Designing a nanobody against an Oceanospirillaceae PAS domain-containing protein

The target is a PAS domain-containing protein from Oceanospirillaceae, or possibly one domain of it: MTQFEDFEALIGNANVGIHCVDKNGYIIYANAQELETLGYQRDEYIGHHVSEFEVEEGSLQQLMFLLNSMSTLENYPYKVKGKNGIKHIVFHSSIYQKEGEFVHTRCFGNEVDPAIFEVYQRLLAQ

The starting nanobody, numbered sequentially along the chain: DVQLQESGGGSVQAGGSLTLSCTASGLIARYSLLGWYRQAPGKERELIATITYEGDAIYKDSVQGRFIITRDNTGDNTKSTVTLQMNRLKPEDTAVYYCNTHNLRTFKYTWGQGTRVTVSS

The two are predicted to dock like this:
């Protein structure tokens, strides 16, 4: 029987950014790739409210509305304030629930070139 | 898997033109972007131009109006050719140019081996 690597080590070594946000909007987890992409040390990101990283006014409210309404988002373009400038991220997000109650989000993000980000924005507008 | 073959690089004097070509073979998804990146010595690889299956092109600002990307797909989607016509070349366009595919649904990037372009003053 082939054994899998420990799941926490596997997720920590993924080349996709992973973070989780609790019901109050606080980031409770981020893997190494998430921190590297955004340029933050752990204490600059984890424990902070997601609104601290909003780029365009109202974009976070729209994201949260859609995620809560649909329970999942796929290929969703969203700008994030990184330490050294704006990051163009395409998100795949879902909500983890336990016994019908919201616990936290699961957010998977890939940074893309601004030109590719524009393509995702055009697709979303359709 | 998609296989990428680039051609057309070389040396040219400033103000000249070059055409880069890339043949993508294998099953090319309709939701795949084809494009060109470049990397100058000591710099990060940067997107120059990308084009959708439908022919919608997007350019980096510094090459807008000088570079033209086109895409020709076979009807059975087993082969695509992406071409970068580079006009009014400047010394700062000197780089290794990479053909690229990006699958909009899986985020898979596939890269060519690169072709060198040198623009002398």

Every structure and every effect on binding described here comes from computation, not laboratory measurement.

The first variant, F107→S in the binder's CDR3, is computed to bind more weakly than the starting design. The phenylalanine rests against the target's V90, N110, V112 and Y120, a largely hydrophobic patch, and with serine there is no reliable placement for the nanobody. A small polar side chain probably leaves too much of that patch uncovered.

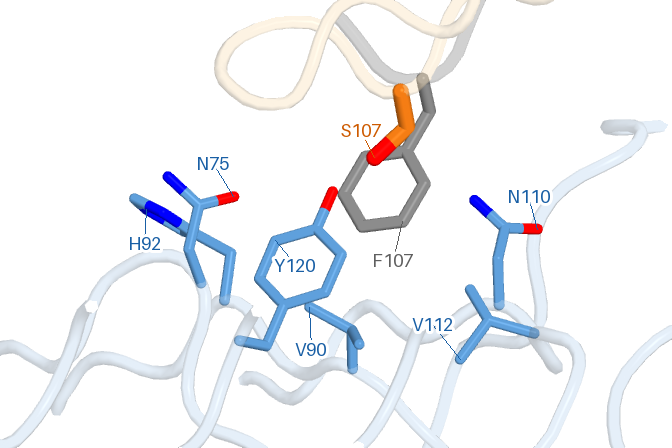
F107→S near the target's V90, N110, V112 and Y120, with the old side chain in gray, the new one in orange and target residues in blue. The close-ups each come from a single predicted structure, whose polar contacts are dashed; the description keeps to bonds found in a majority of the models.

One would expect N103→L, also in CDR3, to bind more weakly than the parent, meaning the best design so far. The asparagine only grazes the target's Y120, and the leucine variant has no dependable bound structure. So faint a contact does not explain the loss.

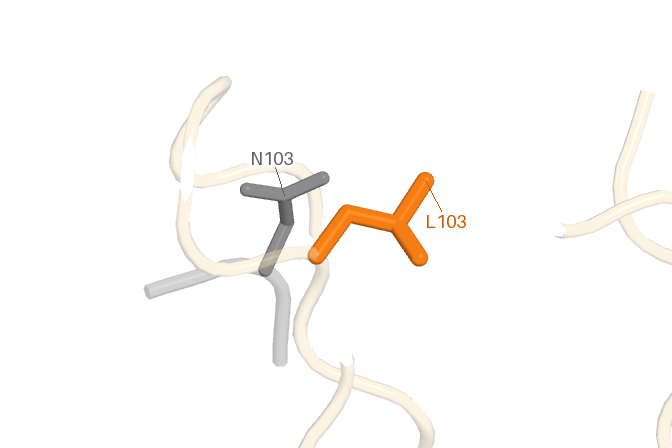
N103→L laid onto the parent's pose, with no target residue close enough to draw.

The F107→W variant seems, in the prediction, to bind more strongly than the parent. The larger ring keeps the target's V90 and N110, gives up V112 and Y120, and reaches F91, H92, F108 and G109, adding a hydrogen bond to N75. Elsewhere, the binder's H102 loses its hydrogen bond to Y120 and its L104 loses touch with V119. Wider coverage of the target's strands apparently outweighs those losses, and this variant becomes the parent.

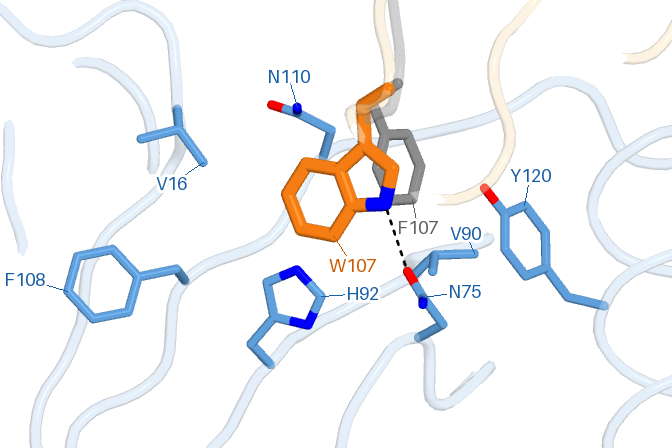
F107→W among the target's N75, V90, H92, F108, N110 and Y120.

For E54→D in CDR2, the computed result is much weaker binding. The glutamate has no consistent contact with the target, and aspartate keeps the charge while being one carbon shorter. Even so, the variant finds no convincing fit, and the contacts offer no reason why.

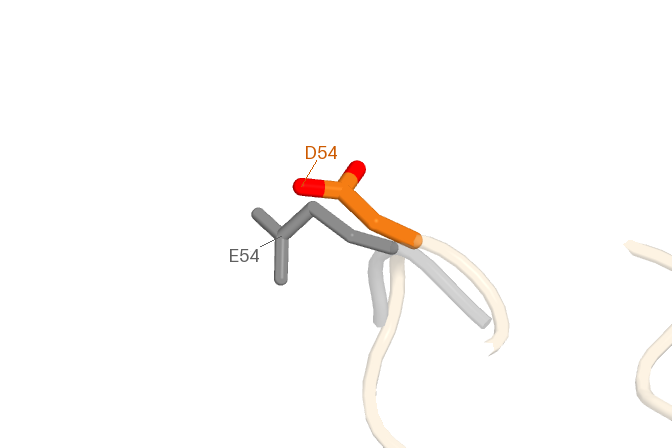
E54→D laid onto the parent's pose, with no target residue within drawing range.

One would expect I58→M/L104→A/W107→Y to bind far more weakly than the parent. In the parent, I58 of CDR2 lies against the target's A115, E118 and R122, L104 meets Y120 with both its side chain and a backbone hydrogen bond, and W107 covers the strands. The variant cannot be placed with any certainty. Shrinking two CDR3 side chains may remove too much packing, but the swaps cannot be judged separately.

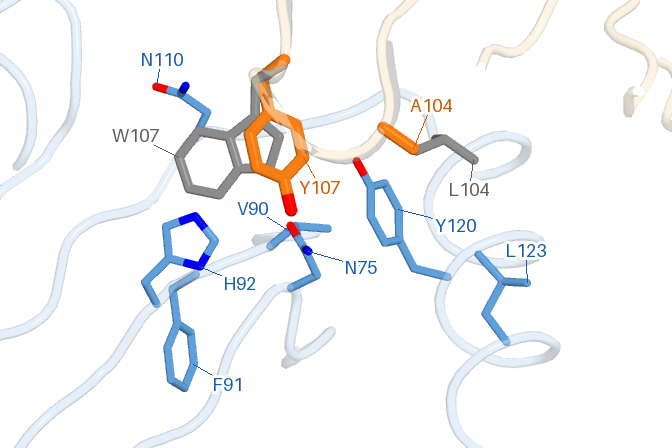
W107→Y and L104→A laid onto the parent's pose, near the target's N75, V90, H92, N110 and Y120.

D56→A/L104→I/Y109→K appears in the model to bind much less strongly than the parent, again without a trustworthy complex. D56 in CDR2 had only brushed the target's R122, and Y109 in CDR3 its V112 and I116, while L104 sat against Y120. Isoleucine branches closer to the backbone than leucine, which might disturb that fit, though either charge change could also be responsible.

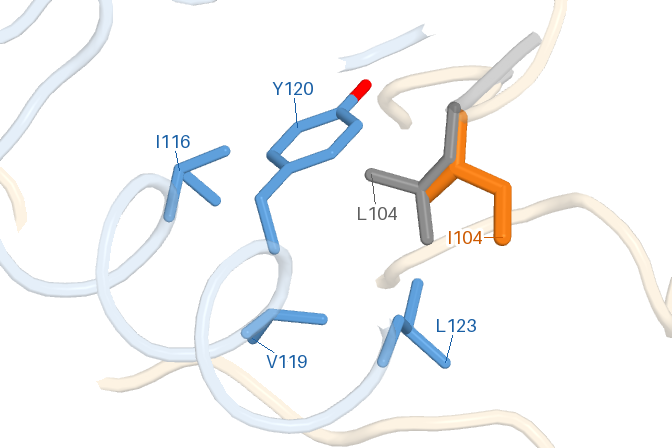
L104→I beside the target's I116, V119, Y120 and L123.

H102→F in CDR3 gives much tighter computed binding. Histidine here touches just the target's I116, whereas phenylalanine packs against both I116 and Y120. The binder also gains a hydrogen bond from framework Y37 to the target's D113, and its T52 and L104 now press on V119. A nonpolar ring seems to suit this hydrophobic helix face and may help its neighbours settle. The swap is carried forward.

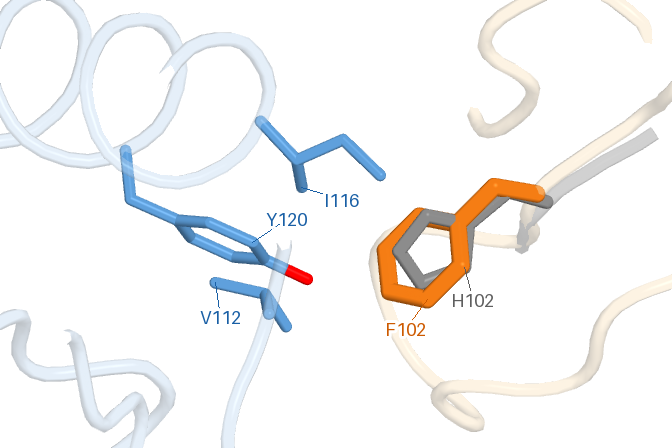
H102→F with the target's V112, I116 and Y120.

One would expect I58→W/F102→M/L104→I to bind far more weakly than this new parent. All three original residues grip the target's helix: I58 at A115, E118, V119 and R122, F102 at I116 and Y120, and L104 at V119 and Y120. The variant has no credible docked arrangement. The replacements are all hydrophobic, which suggests that shape matters too, though no single swap can be blamed.

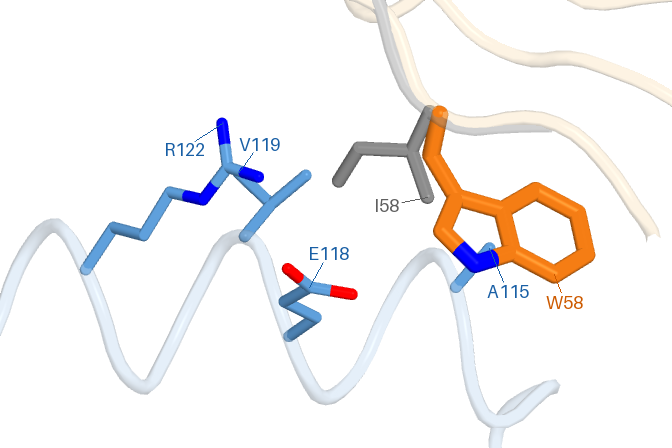
I58→W laid onto the parent's pose, next to the target's A115, E118, V119 and R122.

T50→I/W107→F/Y109→H seems to bind more strongly than the parent in the model. In CDR2, threonine 50 hardly reaches the target's A115, while isoleucine nestles against A115 and I116, a natural match for a nonpolar side chain. Phenylalanine at 107 gives up tryptophan's hydrogen bond to N75 and wider strand coverage, returning to V90, N110, V112 and Y120. Position 109 stays marginal, with histidine just skimming I116, and the hydrogen bond from the binder's Y37 to D113 disappears. The added packing at 50 is a plausible contributor, but the gain belongs to the three swaps together, and all pass into the parent.

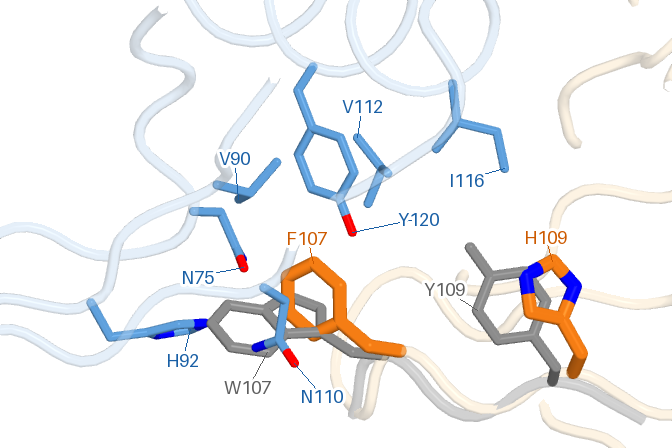
W107→F and Y109→H with the target's N75, V90, H92, N110, V112, I116 and Y120.

For L104→M, computed binding is essentially unaltered. Methionine preserves leucine's packing against the target's V119 and Y120 and the backbone hydrogen bond to Y120, and extends to L123. The extra reach brings no evident benefit, so the parent keeps leucine.

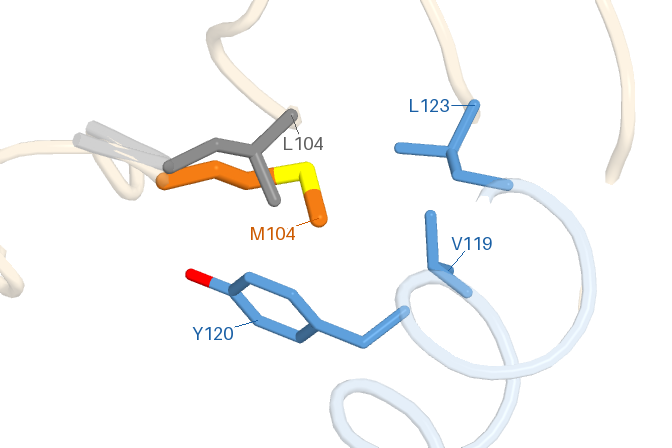
L104→M alongside the target's V119, Y120 and L123.

One would expect the reversal F102→H to bind far more weakly than the parent. Histidine still touches the target's I116, but it trades phenylalanine's packing against Y120 for a hydrogen bond to it. At this spot, a polar link appears to be a poor substitute for broad nonpolar contact.

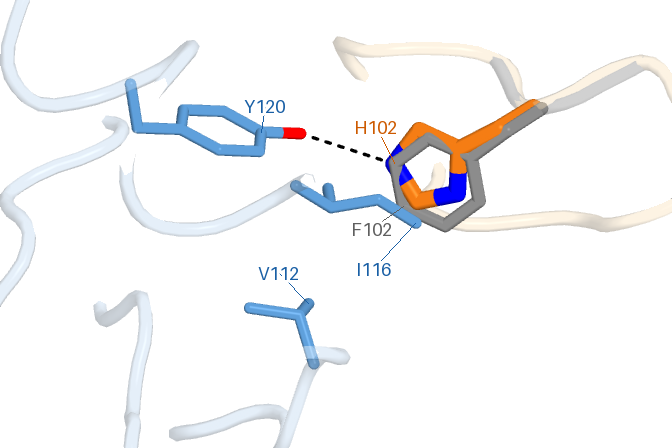
F102→H near the target's V112, I116 and Y120.

The I50→P variant looks weaker than the parent in the prediction. Isoleucine contacts the target's A115 and I116, and proline retains only A115. Its shorter reach is a likely cause, and its constrained backbone may also strain the start of CDR2.

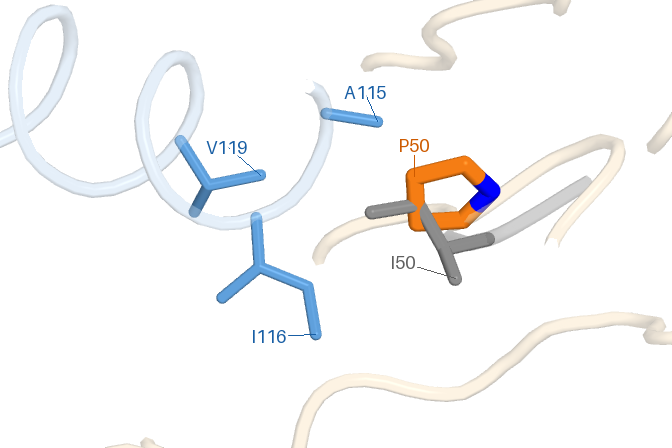
I50→P beside the target's A115, I116 and V119.

Computed binding for F102→I is much weaker. Phenylalanine spans the target's I116 and Y120, while the isoleucine variant yields no well-defined complex. Isoleucine is amply hydrophobic, so its shorter, branched shape is the likelier problem.

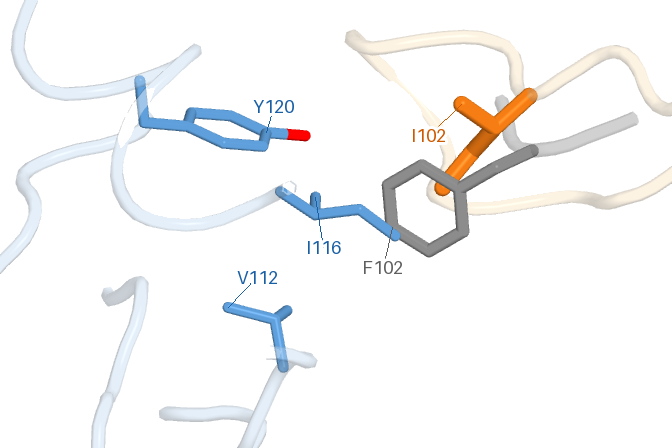
F102→I with the target's V112, I116 and Y120.

One would expect F102→L to bind far more weakly than the parent. Leucine holds on to the target's I116 but loses Y120. Taken with histidine and isoleucine, this suggests that position 102 needs a side chain both nonpolar and large enough to pack against the two residues at once.

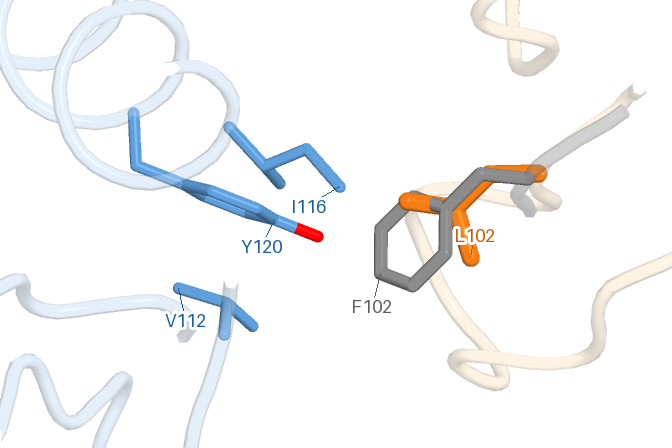
F102→L facing the target's V112, I116 and Y120.

I58→P is modelled as binding less strongly than the parent. Isoleucine lies along the target's helix, meeting A115, E118 and R122, and proline keeps just A115. Charged residues such as glutamate and arginine have nonpolar stems to pack against, and proline is probably too compact to reach them.

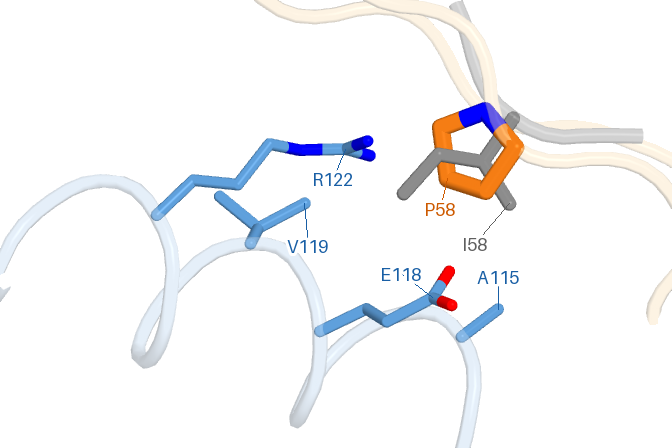
I58→P next to the target's A115, E118, V119 and R122.

The computed outcome for D56→N is weaker binding. Both side chains make only glancing contact with the target's R122, so the contacts do not account for the difference. Asparagine is nearly the same shape but neutral, and lost attraction to the positive arginine is one possible explanation.

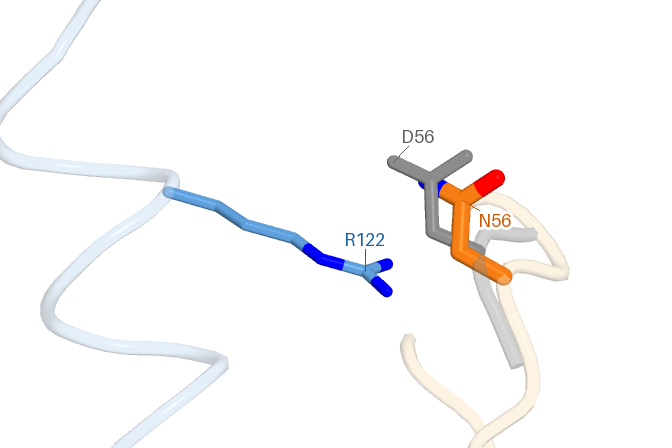
D56→N near the target's R122.

One would expect I50→T/I58→F/H109→Y to bind more weakly than the parent. Threonine keeps the target's A115 but loses I116, phenylalanine at 58 exchanges A115 for V119 while retaining E118 and R122, and tyrosine at 109 only grazes D113 and I116. The binder's Y37 now packs against and hydrogen-bonds to the target's D113, and its D56 forms a salt bridge with R122. These gains apparently fail to make up for thinner packing around A115 and I116, although the swaps' separate effects are unknown.

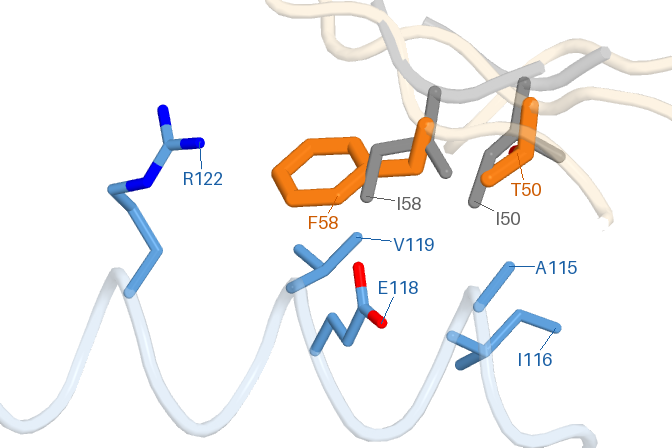
I58→F and I50→T along the target's A115, I116, E118, V119 and R122.

The best design overall carries T50→I/H102→F/Y109→H, with position 107 back at its original phenylalanine. It is predicted to bind much more strongly than the starting nanobody, and its interface is modelled with confidence.

Its sequence is: DVQLQESGGGSVQAGGSLTLSCTASGLIARYSLLGWYRQAPGKERELIAIITYEGDAIYKDSVQGRFIITRDNTGDNTKSTVTLQMNRLKPEDTAVYYCNTFNLRTFKHTWGQGTRVTVSS

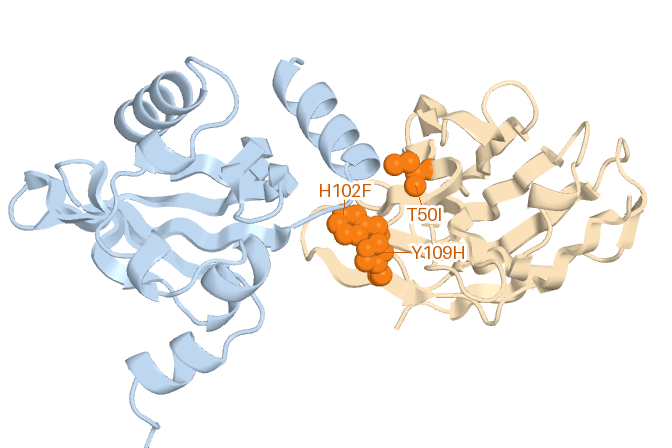
The final complex, with the target in pale blue, the binder in pale orange and side chains that differ from the start as orange spheres.

The predictions favor a binder that covers the target's helix from A115 to R122 with well-fitted hydrophobic side chains. The clearest preference is for phenylalanine at binder position 102, spanning the target's I116 and Y120. Isoleucine is favored at 50, against A115 and I116, and at 58, against A115, E118 and R122. Leucine or methionine serves at 104, packing on V119 and Y120 while the backbone hydrogen-bonds to Y120. Position 107 calls for a large aromatic ring, phenylalanine or tryptophan, over the strand residues V90 and N110. The binder's L33, L47 and T52, never varied, complete the contact around D113, A115, I116 and V119.

The predictions argue against histidine or smaller aliphatic residues at 102, serine at 107, and proline at 50 or 58. They also favor leaving the binder's E54, D56 and N103 alone, little as these touch the target. Above all, they discourage giving up close packing on the helix in exchange for a hydrogen bond or salt bridge.